A small, polar protein surface poses an awkward chemical problem. Its charged side chains and exposed backbone are already well served by water, and a binder has to repay the cost of displacing that water. The target here is a bacterial ferrous iron transporter FeoA-like domain-containing protein, and the binder is a nanobody (VHH). All structures and binding effects described below are computed, and none has been measured.

Target sequence: MQMTMDELTVGQKGAVKAINAPKQLKRRLMDMGFTKGVGVEVVKMAPMGDPMEVSLRGYHLCLRKAEARAIELR

Starting nanobody: EVQVVESGGGLVQPGGSLRLSCAASGFTSGNVTLYMAWYRQAPGNQHERVAIINTGGSTTYRDSVKGRFTISRDNAKNTGYLQMNSLKSEDTAVYYCATLEWEKETNELLDVYWGQGTQVTVSS

Numbering runs sequentially along each chain and follows no antibody scheme. The starting design, which has no reliable predicted position on the target, is the initial running best.

## Step 1: N107G

N107G, in the binder's CDR3 loop, makes the modelled interaction weaker. Glycine removes an amide side chain and frees the backbone, but neither version docks reliably, so contacts cannot explain the loss. The start remains the running best.

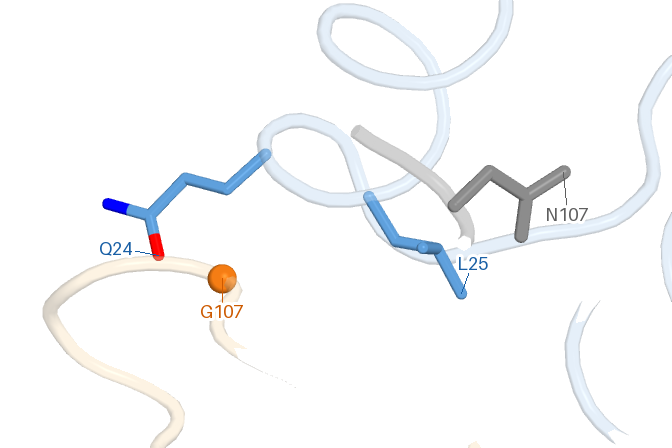
N107G near target Q24 and L25, with the old binder laid onto the new pose, the old side chain in gray, the new residue in orange and target residues in blue. Dashes in these pictures mark polar contacts in a single prediction; the text counts only contacts that most of the models share.

## Step 2: E108D

With E108D, also in CDR3, the predicted interaction gets weaker. The replacement keeps the negative charge and shortens the side chain by one methylene. No dependable pose emerges, and E108 stays.

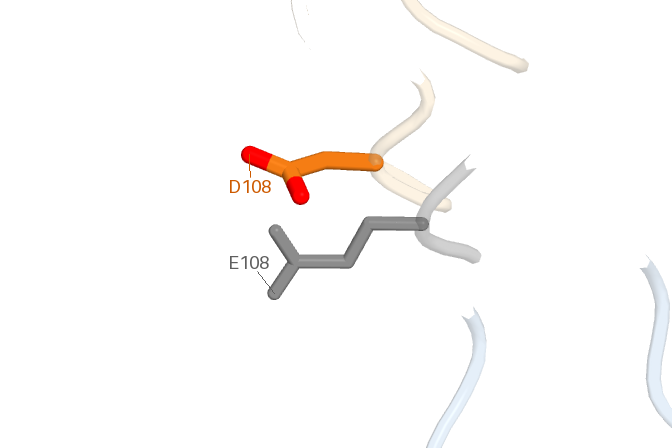
E108D, with the old binder laid onto the new pose and no target residue close enough to draw.

## Step 3: L109Y+L110I

The CDR3 pair L109Y+L110I weakens the modelled interaction. One leucine becomes a phenol-bearing aromatic and the other its beta-branched isomer. The pose is still uncertain and the two effects cannot be separated, so both leucines remain with no clear lesson about either.

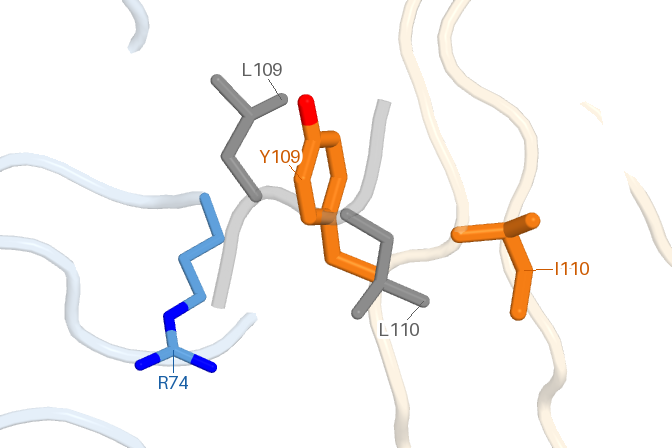
L109Y+L110I near target R74, with the old binder laid onto the new pose.

## Step 4: Y35E+L109V

Y35E+L109V gives a weaker computed interaction. An acid replaces an aromatic ring in CDR1, while a nonpolar CDR3 side chain shrinks. There are no trustworthy contacts to assign the loss to either, and neither is kept.

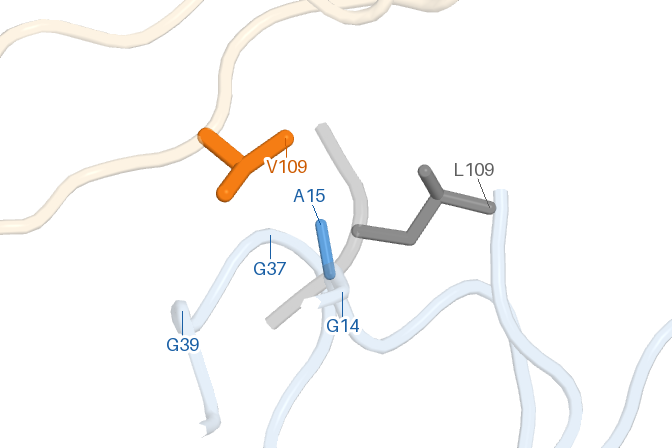
L109V near target G14, A15, G37 and G39, with the old binder laid onto the new pose.

## Step 5: L109D

The modelled interaction gets weaker with L109D. Aspartate is costlier to remove from water than leucine, though without a settled pose it is unknown whether this position is buried. The running best is unchanged.

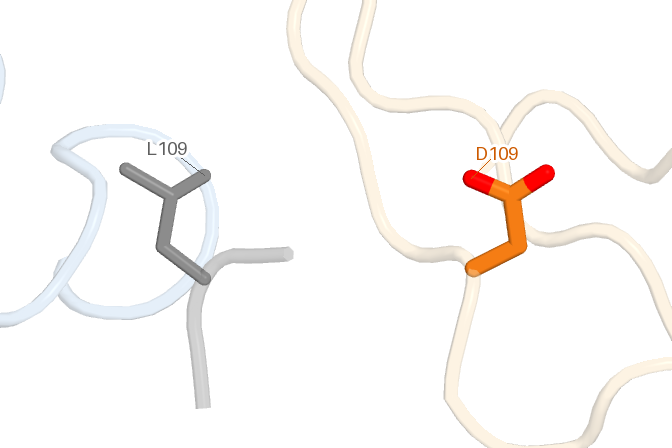
L109D, with the old binder laid onto the new pose and no target residue within drawing range.

## Step 6: T106D

T106D weakens the predicted interaction. A small hydroxyl-bearing residue in CDR3 gives way to another negative charge, and the binder's placement stays unresolved. T106 is retained.

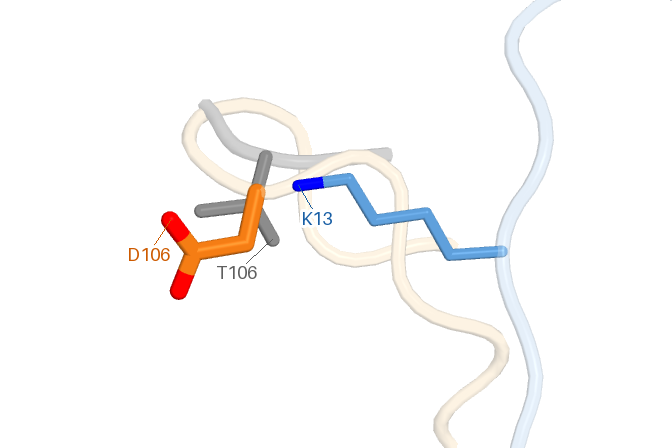
T106D with target K13.

## Step 7: N107S

After N107S, the modelled interaction is weaker. Serine can still form hydrogen bonds, at shorter reach than asparagine, but no credible pose shows whether reach matters. The starting design is still the running best.

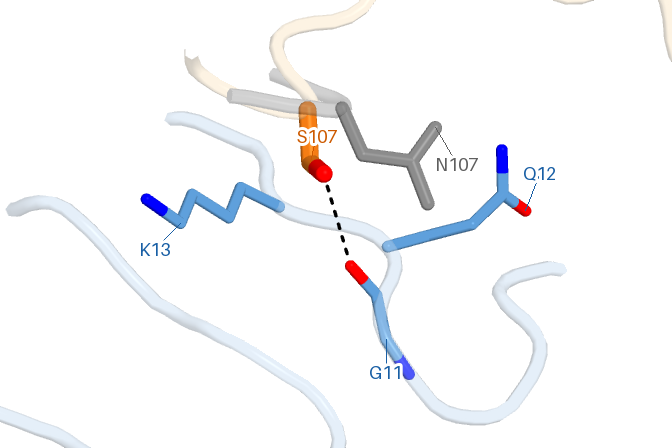
N107S with target G11, Q12 and K13.

## Step 8: E108W

E108W makes the modelled interaction stronger, and this design becomes the running best. Where the glutamate version has no reliable placement, W108 lies against target K13, G14, A15 and G39. Glycine and alanine leave strand backbone relatively exposed, which plausibly suits a broad, flat indole, while lysine offers a hydrocarbon stem alongside.

The neighbouring binder residues now have definable contacts too. N107 and L109 form backbone-to-backbone hydrogen bonds with target K13, and L100, W102 and L109 gather around target M3.

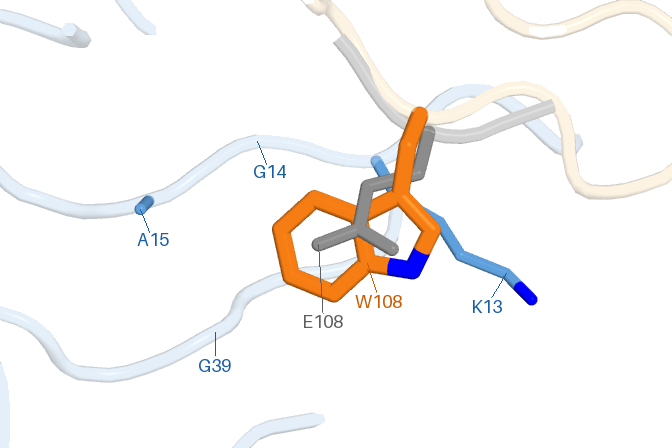
E108W with target K13, G14, A15 and G39.

## Step 9: W108V

W108V leaves the modelled interaction much weaker. The ring that covers target K13, G14, A15 and G39 is gone, and the pose becomes uncertain again. Valine is nonpolar too, so hydrophobicity alone seems insufficient, and the indole's size or flatness probably matters. W108 stays.

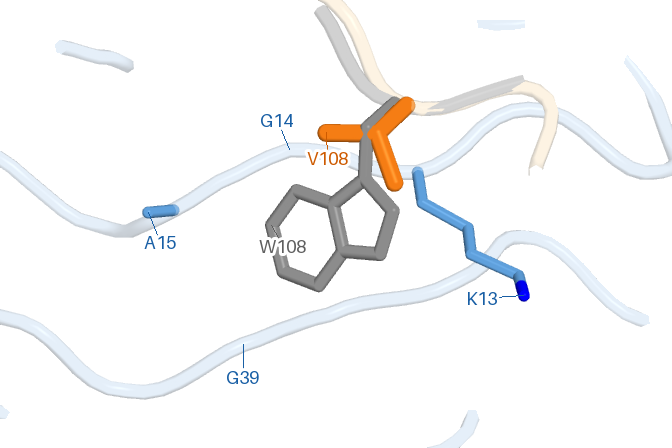
W108V with target K13, G14, A15 and G39.

## Step 10: W108T+L109Q

The predicted interaction weakens sharply with W108T+L109Q. Threonine removes the ring from the glycine-rich patch, while glutamine puts a polar amide where leucine meets target M3 and L73. Either could account for the loss of a defined pose, and both are discarded.

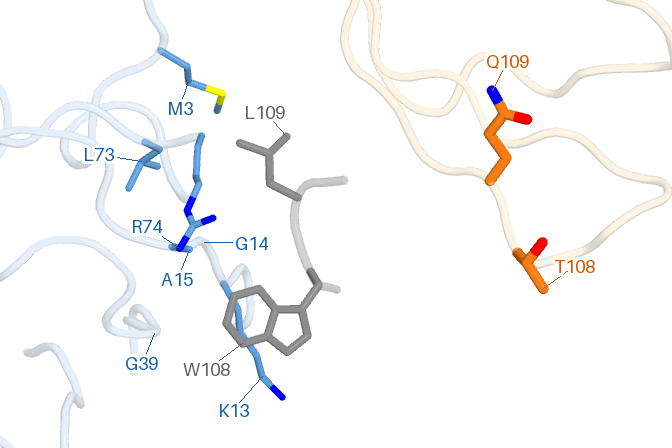
W108T+L109Q laid onto the earlier design's pose, with target M3, K13, G14, A15, G39, L73 and R74.

## Step 11: L109E

L109E makes the computed interaction far weaker. In the running best, L109 rests against target M3 and L73 while its backbone bonds to target K13, but the variant no longer docks convincingly. Glutamate has the same backbone groups, so the likely problem is a carboxylate among nonpolar neighbours. L109 is kept.

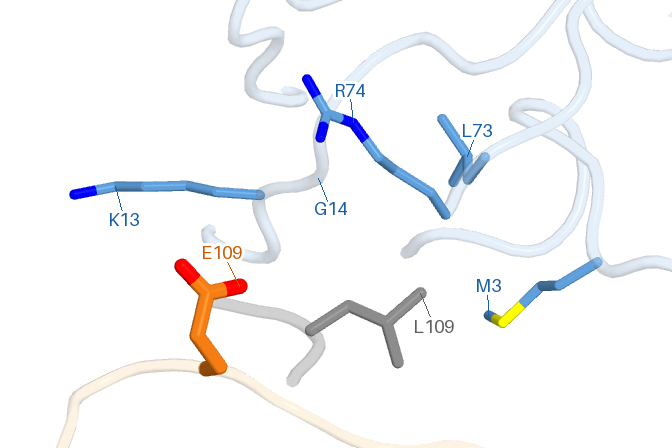
L109E laid onto the earlier design's pose, with target M3, K13, G14, L73 and R74.

## Step 12: N107D+L109K

With N107D+L109K, the modelled interaction gets much weaker. Besides its backbone bond to target K13, N107 touches target G11 and hydrogen-bonds to that residue's backbone. Aspartate lacks the amide's donor group, and lysine brings a charge to the leucine's place beside target M3 and L73. The pose dissolves, perhaps for both reasons, and the running best stands.

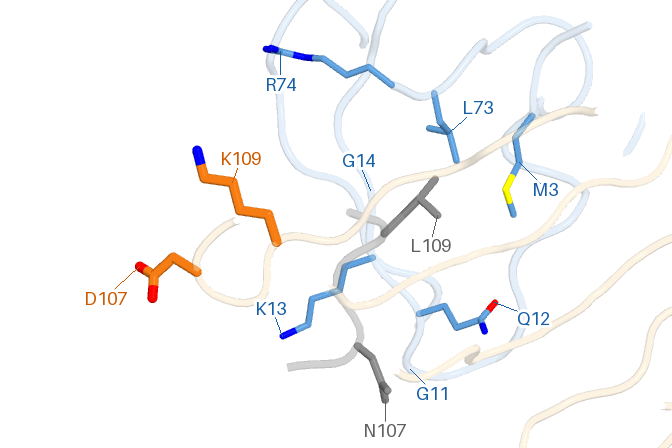
N107D+L109K laid onto the earlier design's pose, with target residues including M3, G11, K13 and L73.

## Step 13: L100Q

L100Q, in CDR3, greatly weakens the predicted interaction. Leucine contacts target M3, whereas the glutamine variant has no dependable pose. The two side chains are similar in size, which points to polarity beside the methionine as the probable cost. L100 remains.

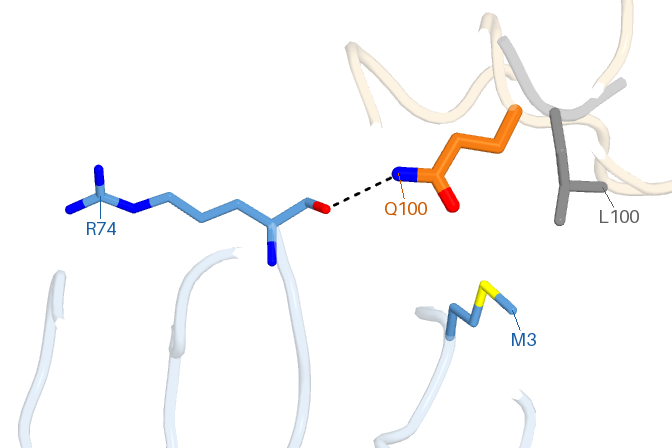
L100Q with target M3 and R74.

## Step 14: N107S+W108T

A much weaker modelled interaction follows N107S+W108T. The pair shortens the side chain beside target G11 and removes the indole from target K13, G14, A15 and G39, leaving no reliable placement. Step 9 suggests that losing the ring could be enough, but serine's share is not isolated here. Neither replacement carries forward.

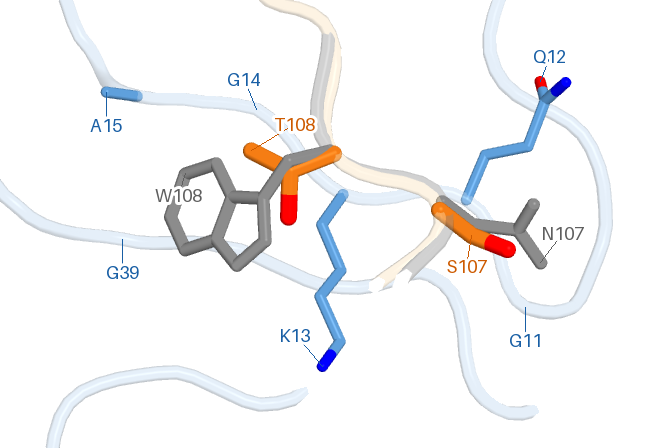
N107S+W108T with target G11, Q12, K13, G14, A15 and G39.

## Step 15: W102G

The modelled interaction gets far weaker with W102G. This CDR3 tryptophan spans target M3, L8 and Q12, and without it the binder's position is undetermined. Both lost contact surface and a floppier loop may contribute. The E108W design remains the running best.

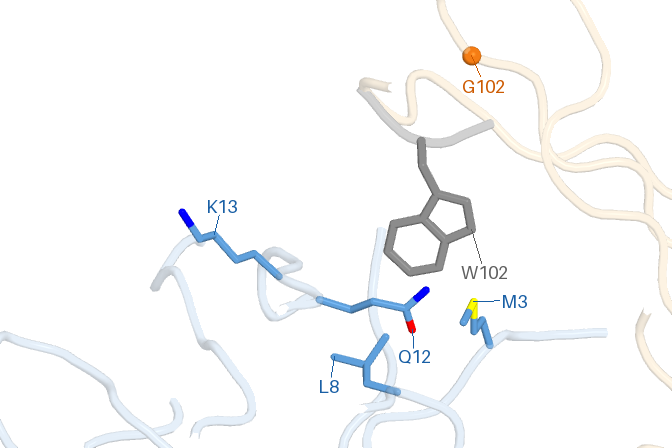
W102G laid onto the earlier design's pose, with target M3, L8, Q12 and K13.

## Step 16: L34I+D111N

L34I+D111N makes the modelled interaction much stronger, and both replacements join the running best. Neither position keeps a persistent contact with the target before or after, so contacts do not explain the gain. Isoleucine changes side-chain branching in CDR1, and asparagine removes a negative charge from CDR3. An indirect effect on loop shape or electrostatics is possible, but neither replacement can be credited alone.

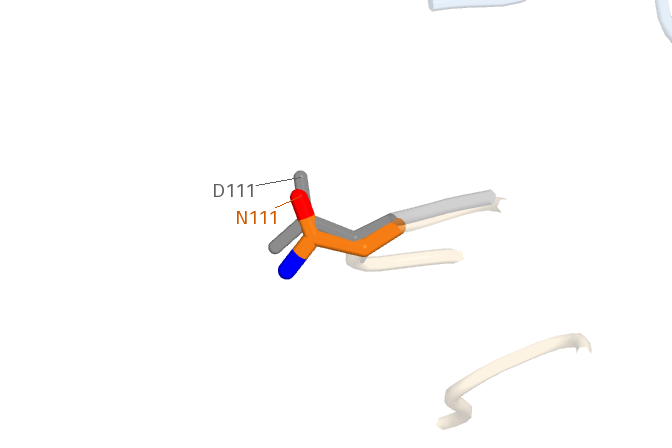
D111N, with no target residue close enough to draw.

## The resulting design

The best design overall carries L34I+E108W+D111N. Its predicted interaction is much stronger than that of the start, although confidence in the interface is only moderate.

Final nanobody: EVQVVESGGGLVQPGGSLRLSCAASGFTSGNVTIYMAWYRQAPGNQHERVAIINTGGSTTYRDSVKGRFTISRDNAKNTGYLQMNSLKSEDTAVYYCATLEWEKETNWLLNVYWGQGTQVTVSS

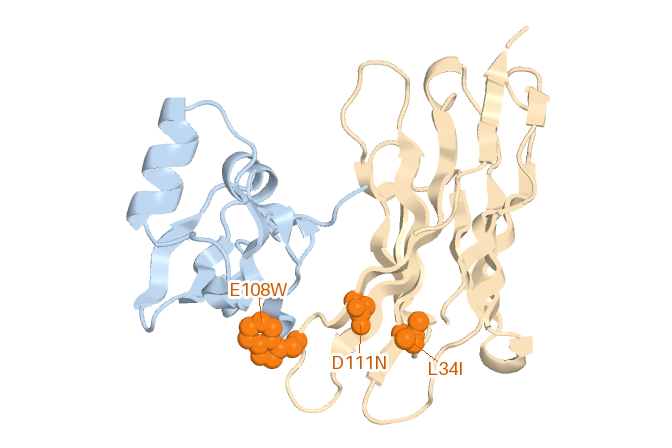
The whole final complex, with the target in pale blue, the binder in pale orange and the side chains that differ from the start as orange spheres.

## What this target wants

The predictions favor a CDR3 that follows the target's strand around K13. In the final model, the backbones of binder T106, N107 and L109 hydrogen-bond to that lysine, while W108 covers target K13, G14, A15 and G39. A large, flat aromatic appears best at position 108, though tryptophan is the only one tried. Asparagine is preferred at 107 and threonine at 106, on thinner evidence, since their single replacements come before any defined pose.

The models also favor nonpolar side chains around target M3, supplied by binder L100, W102, L109 and V112. W102 extends this patch to target L8 and Q12, and L109 extends it to target L73.

The binder's framework completes the modelled interface, although no step tests it. Y39, H47, Y96 and W114 surround target M1, with H47 and W114 also meeting Q2. Y39 and R49 contact target E7, while Q46 and the H47 backbone hydrogen-bond to target R69.

The predictions argue against small or acidic residues at binder position 108, acids at 109, a polar amide at 100 and removal of the ring at 102. They favor keeping I34 and N111 together, even though neither steadily touches the target.